# Tuning a minibinder against an acyl-CoA thioesterase

The target was an acyl-CoA thioesterase from Oceanospirillales, a type of enzyme that hydrolyzes acyl-CoA thioesters.

Target sequence: MNATQHSEYSLTLTQAIQWGEMDSFNHVNNTVYFKYFENARIAYFDKTGINQLMQLKKVGPILGSTECKFLAPLTYPDTIDICTRITAIKSKRFTMQYMVYSQQLEKAVAIGSGEIIYFDYLNSQTAEIPQEILENINHIESKRLAL

Its binding site combined a helix (Q131 to S142), the loop leading into it (E128 to P130) and a neighboring stretch (I89 to R93). A 92-residue minibinder faced this site with its second and third helices and the loop between them.

Starting binder: GKKKKLNKKEAKKFLKFLEKIEKDFDSMPVEGQIAFLKFLDATTKFYYKLFKEFADDEDEDSEEAEIALEMFMEITSMKHELKAKLAKRLNQ

The predicted pose of the binder on its target:
């Protein structure tokens, strides 16, 4: 386990890969990595109150773009660490960065990013990131920088 | 006008001013600690408004927006840390 790589990220979600994620070549299908990113993103959002505010006001995140660089294949069984952080904060959007680390292989197997756009679903337009959400993001990210 | 200008030197001076007060926080009476936390909260609201104002719709990089965001982040961190200190004091 590379503690230096993990320390570059603000949240780590650990999970086992699933047999059903394998494709006919006996590797995790490349589309599944975006699901891993989503899992970590949702876990991050839970800590910020984004999901609760979305349910209450219908204002919250929408994925504008995402990308993944595949470094090594994953094979069942394995346990992965899905690491994420927020960077490049703007008034209506921010970037999330991801790393998927294989505990079996002891290395990063994917890196990626996504642009998250704050959106008003009732009026179908972009929205400002609420102050409370920015404060919560800052709290999570400042813990990383203090290390 | 000129009141919307935000420069890095002045922002750093203001942050250092806040840091001087922060050093005395533990020795303040409780009402003083509450007052300072209210001031920090108002100040974070001020920099959040400036950040939105300078960031505009395209969110093109503005030096003023970057300074406002940095000030917002620094003062929010100070507020959070000092709120925890007050909460601990009130539970003793």
């Amino acid at each position: 386990m590379n503690a230096t790589q993990h320390s570059e990220y603000s949240l780590t979600l650990t999970q086992a890969i699933q047999w059903g994620e394998m494709d006919s070549f006996n590797h995790v299908n490349n589309t599944v990595y975006f699901k891993y990113f989503e899992n970590a993103r949702i876990a991050y959002f839970d800590k910020t109150g984004i999901n609760q505010l979305m349910q209450l006001k219908k204002v919250g995140p929408i994925l504008g773009s995402t990308e993944c660089k595949f470094l090594a294949p994953l094979t069942y069984p394995d346990t992965i660490d899905i690491c994420t952080r927020i960077t490049a904060i703007k008034s209506k959007r921010f970037t999330m960065q991801y790393m998927v680390y294989s505990q079996q292989l002891e290395k990063a197997v994917a890196i990626g990013s996504g642009e998250i756009i704050y959106f008003d679903y009732l009026n179908s337009q972009t929205a400002e990131i609420p102050q409370e959400i920015l404060e919560n993001i800052n709290h999570i990210e400042s813990k990383r920088l203090a290390l | 006008g000129k009141k919307k200008k935000l420069n890095k030197k002045e922002a750093k001076k203001f942050l250092k001013f806040l840091e001087k007060i922060e050093k005395d926080f533990d020795s303040m009476p409780v009402e003083g600690q509450i007052a300072f936390l209210k001031f920090l909260d108002a100040t974070t609201k001020f920099y959040y408004k400036l950040f939105k104002e300078f960031a505009d719709d395209e969110d093109e990089d503005s030096e003023e927006a970057e300074i406002a965001l940095e000030m917002f982040m620094e003062i929010t961190s100070m507020k959070h840390e000092l709120k925890a200190k007050l909460a601990k004091r009130l539970n003793q």

Every structure and change in binding described here was computed, not measured. Each candidate was built from the best design so far, the baseline, and compared with it. All mutations were in the binder.

## Along the target helix

The first candidate carried H80F, in helix 3, and its predicted affinity stayed about the same. H80 had hydrogen-bonded to the target's H139 and rested against it. Phenylalanine gave up the bond but lay against both H139 and E135, while binder E60 gained a salt bridge to target R93. The exchange seemed roughly even, and H80 stayed.

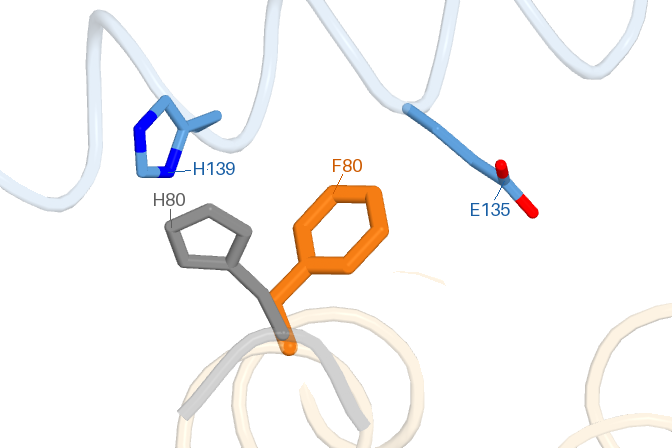
H80F beside target E135 and H139, with the old side chain gray, the new one orange and target residues blue. In every panel, a dashed line is a polar contact in that particular model; the text goes by what most predictions agree on, which may be fewer bonds.

With Y48L, in helix 2, the baseline was predicted to remain by far the better binder. Y48 had hydrogen-bonded to the target backbone at I129 and Q131 and nestled against P130, Q131 and L134. Leucine has neither the hydroxyl nor the broad ring, which may explain why the variant could not be docked reliably.

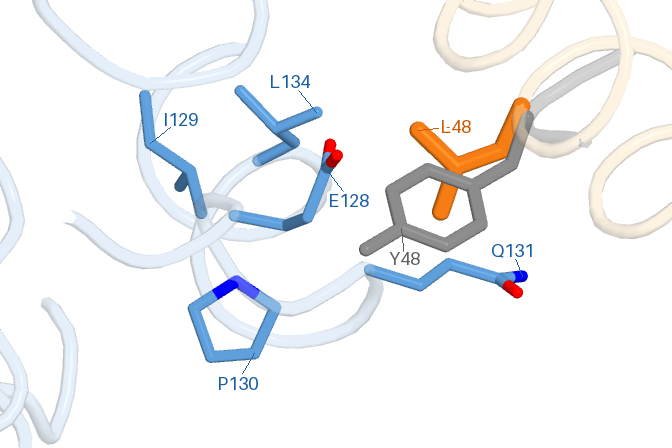
Y48L laid onto the baseline's pose, near target E128 to Q131 and L134.

The computed effect of F72R, in helix 3, was strongly detrimental. F72 had covered the target's Q131, L134 and E135, and with arginine no dependable binding pose emerged. A charge probably fitted poorly beside L134, even with acidic E135 nearby.

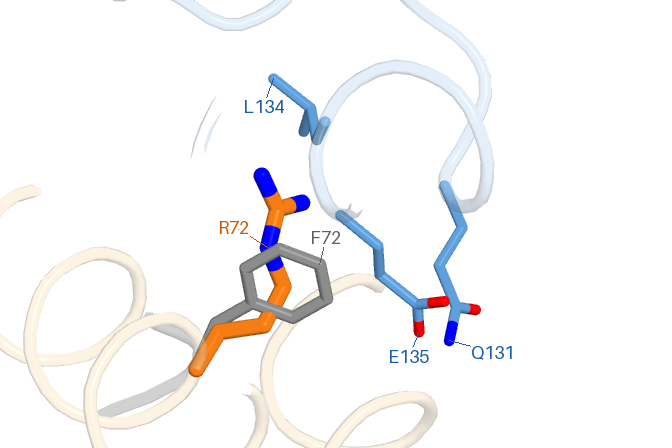
F72R laid onto the baseline's pose, near target Q131, L134 and E135.

## The two target loops

Next came D61E in the binder's loop with L69V in helix 3, giving a far looser predicted binder. D61 had only grazed target K90, while L69 leaned on I89. The variant's placement was uncertain. Shorter valine may have left a hydrophobic gap, but neither mutation was tested alone.

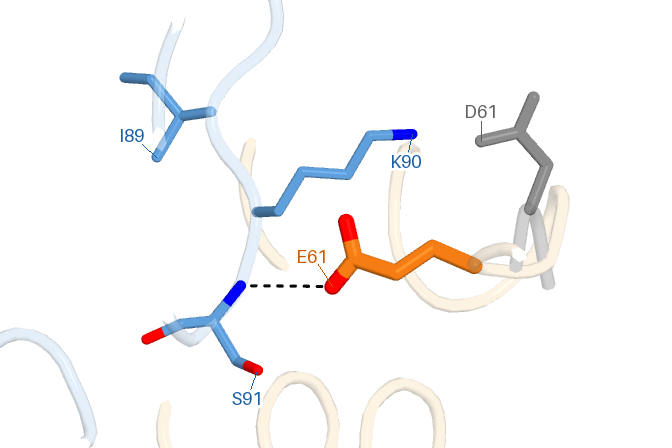
D61E near target I89, K90 and S91.

K52V, in helix 2, was a keeper, predicted to bind better. Both lysine and valine sat against the target's E128, and binder Y48 actually lost its bond to the Q131 backbone, so the contacts did not explain the gain. This became the baseline.

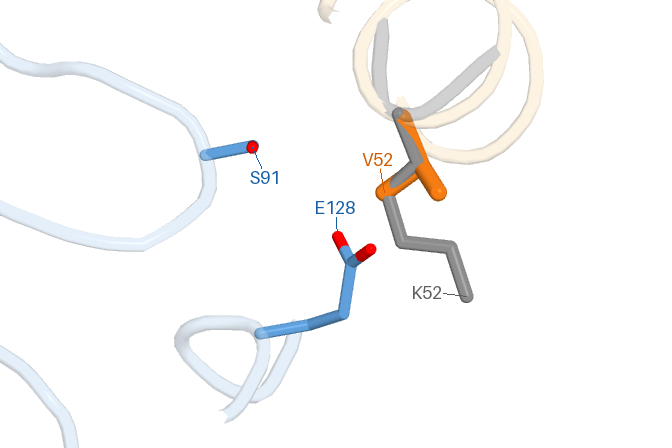
K52V near target S91 and E128.

Predicted affinity for V52T with K79R was essentially unchanged. Threonine, close to valine in shape, still met target E128. In helix 3, arginine lost K79's salt bridge to target E135 and found no stable partner, and binder D57 lost its bridge to K92. Neither bridge appeared essential here, and the baseline stood.

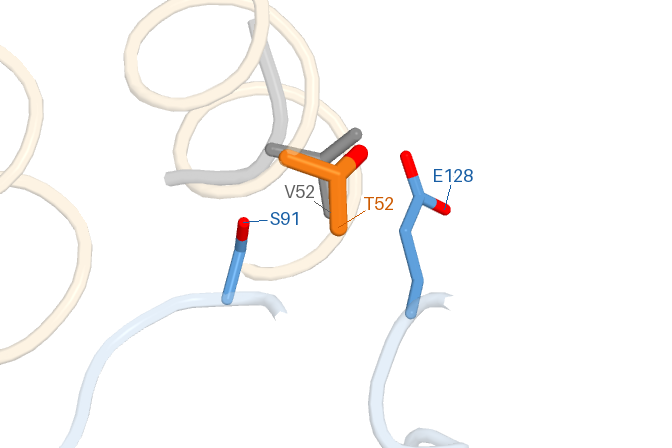
V52T near target S91 and E128.

## Around E135 and H139

A55S, in the binder's loop, together with H80F was predicted to outperform the baseline. Serine, like alanine, only brushed target S91, while F80 again traded the H139 hydrogen bond for packing against E135 and H139. H80F alone had been neutral, but that was before K52V, so the credit could not be assigned. Both were carried forward.

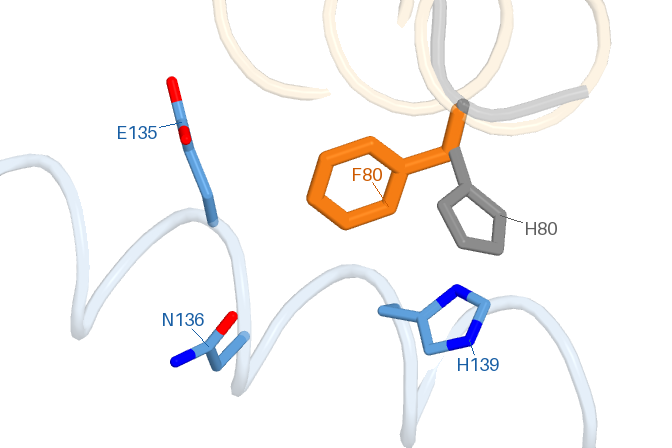
H80F near target E135, N136 and H139.

The modelled effect of F72L with T76S, both in helix 3, was favorable. L72 kept the contact with target E135 but no longer reached Q131 or L134. S76 lay against E135 as threonine had, and added a hydrogen bond to it. Binder T44 also gained a hydrogen bond to Q131. The smaller side chains may have let these polar groups meet, and the pair joined the baseline.

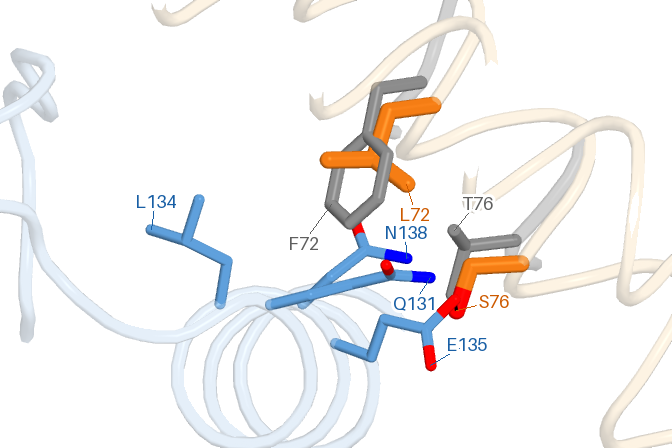
F72L and T76S near target Q131, L134, E135 and N138.

## The I89 to R93 stretch

F51W with V52I, in helix 2, gave a binder predicted to be about as tight as the baseline. Tryptophan added target I89 to F51's contacts with K90, S91 and L134, and I52 stayed on E128. However, binder L69 and L72 shifted from I89 and E135 onto L134, which Y48 left. The added bulk seemed mainly to reshuffle the packing, and neither mutation was kept.

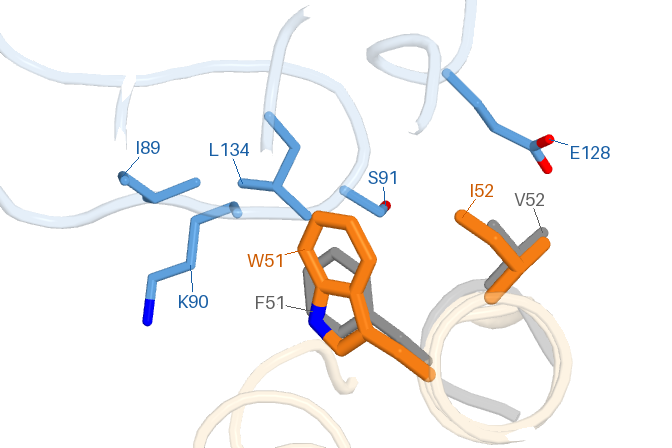
F51W and V52I near target I89 to S91, E128 and L134.

E60D, in the binder's loop, brought no real predicted gain or loss. In the baseline, E60 formed a salt bridge with target R93, whereas the shorter aspartate merely skimmed S91. That bridge apparently added little, though E60 was retained.

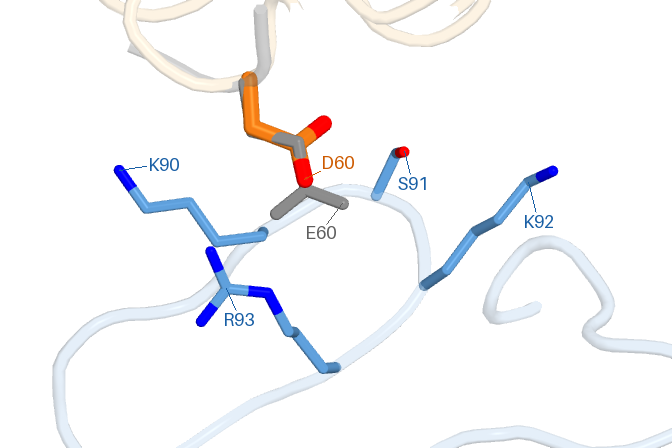
E60D near target K90 to R93.

## Around N138 and H139

Predicted affinity for S77A, in helix 3, held roughly level. Removing the hydroxyl erased a hydrogen bond to target N138 and left only a faint contact. Water can also satisfy such groups, which may be why the loss mattered so little. S77 stayed.

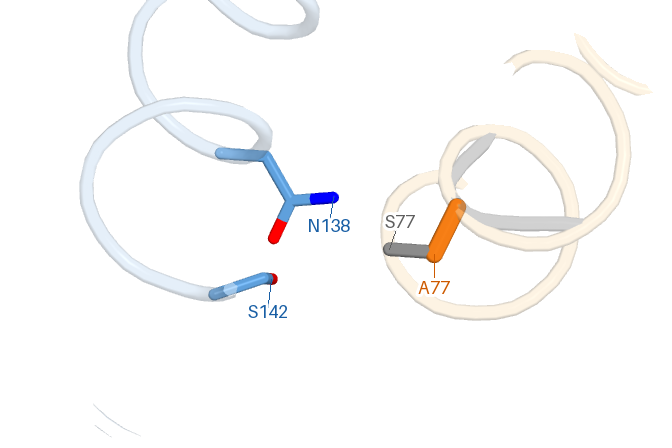
S77A near target N138 and S142.

With E60Q and F80W, the baseline was roughly matched in predicted binding. Uncharged Q60 lost the bridge to target R93 and made no lasting contact. W80 left E135 but kept its packing with H139 and hydrogen-bonded to it, as histidine had. Position 80 seemed to accept several rings, and neither mutation was adopted.

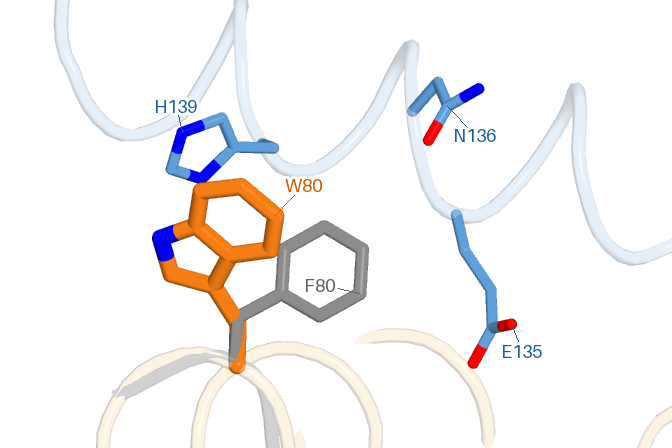
F80W near target E135, N136 and H139.

## From I129 to N138

Y48L was tried on the updated baseline, and its computed effect was severely detrimental. Y48 had still been bonding to the target's I129 backbone and covering P130, Q131 and L134. Leucine again yielded no reliable pose, suggesting that the intervening mutations had not eased the dependence on this position.

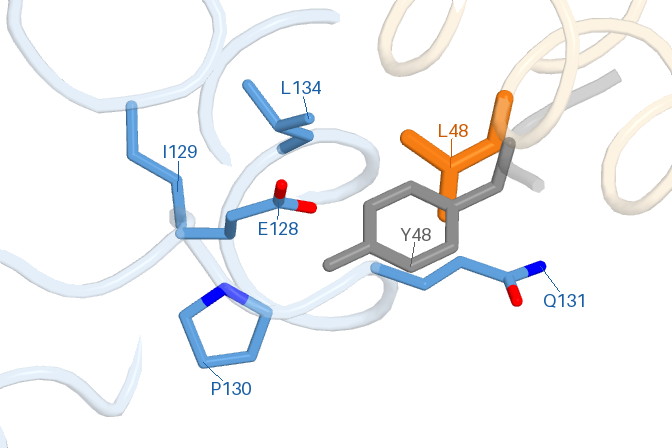
Y48L laid onto the baseline's pose, near target E128 to Q131 and L134.

E60D with M73S, in helix 3, produced a looser predicted binder. D60 lost the bridge to target R93 and only grazed K90. S73 still touched N138, but the hydrogen bonds to it from the binder's backbone at 73 and from S77 disappeared. New bonds from binder S55 and D57 to the target backbone at S91 and K92 did not compensate. Since E60D alone had been neutral, losing the long methionine side chain was the likelier cause.

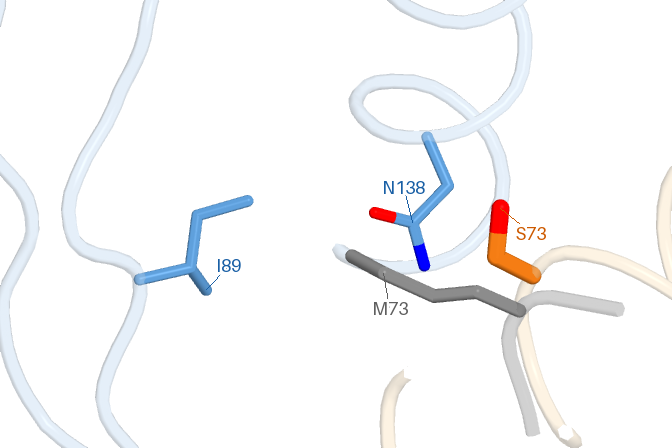
M73S near target I89 and N138.

S76T with K79E was one to drop, predicted to bind worse. T76 preserved serine's hydrogen bond and packing with target E135, while binder L72 moved from E135 to L134. E79 replaced a salt bridge with a negative charge close to E135. Because the earlier K79R candidate had lost that bridge without harm, repulsion was a plausible explanation, though K79E was not tested alone.

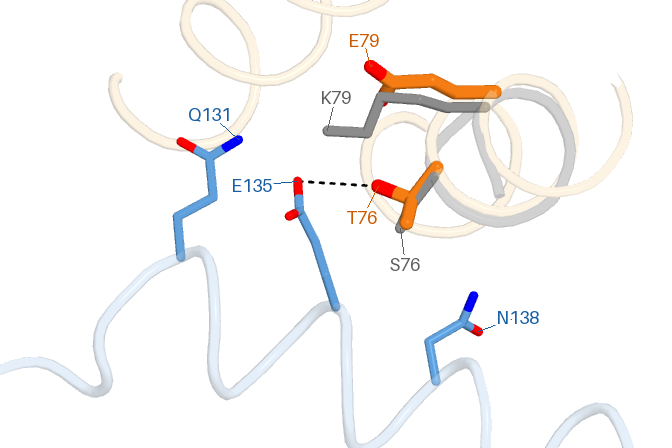
S76T and K79E near target Q131, E135 and N138.

Predicted affinity for Y48F with L72F went down. F48 kept the packing against target P130, Q131 and L134 but had no hydroxyl for the I129 backbone. F72 regained Q131 and L134, while binder T44 lost its bond to Q131. Either mutation could have contributed, but the milder decline than with Y48L suggested that the ring itself mattered.

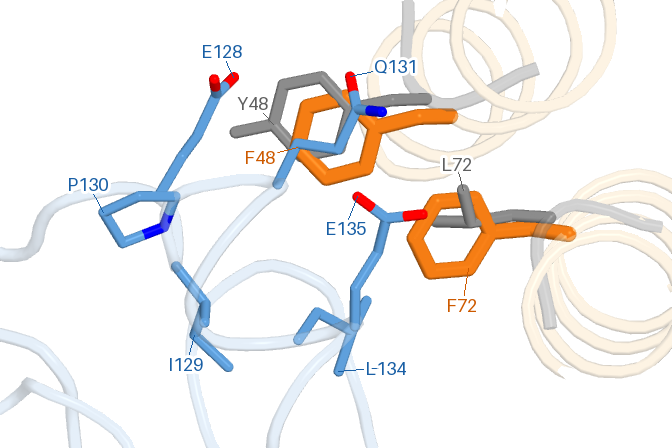
Y48F and L72F near target E128 to Q131, L134 and E135.

## What the target wants from a binder

The best design carried K52V, A55S, F72L, T76S and H80F. It had a confidently modelled interface and was predicted to bind far better than the starting design.

Final binder: GKKKKLNKKEAKKFLKFLEKIEKDFDSMPVEGQIAFLKFLDATTKFYYKLFVEFSDDEDEDSEEAEIALEMLMEISSMKFELKAKLAKRLNQ

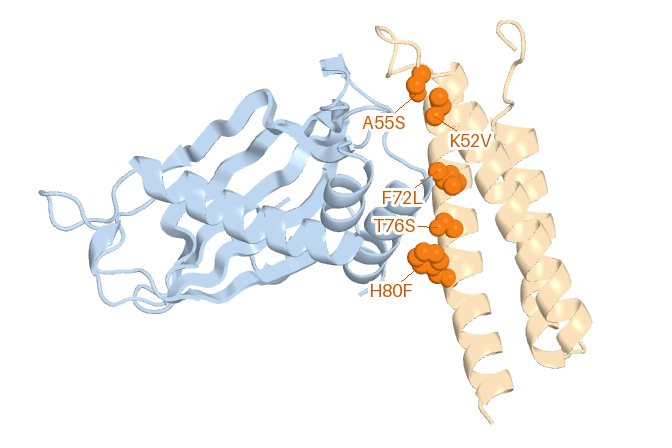
The final complex, with the target pale blue, the binder pale orange and side chains that differ from the start as orange spheres.

The predictions favored tyrosine at binder position 48, with its ring against target P130, Q131 and L134 and its hydroxyl reaching the I129 backbone. Around it, they favored an aromatic at 51, a branched, uncharged residue at 52 facing E128 and, tentatively, leucine at 69 against I89.

Along the target helix, the preferred arrangement paired leucine at 72 with serine at 76 beside E135, and placed methionine at 73 against N138 and a ring at 80 against H139. The E60 salt bridge and the S77 hydrogen bond appeared optional.

The predictions argued most clearly against leucine at 48 and arginine at 72. With less certainty, since these mutations came in pairs, they also disfavored shortening 69 or 73, removing the hydroxyl at 48, and putting an acid at 79 next to the target's E135.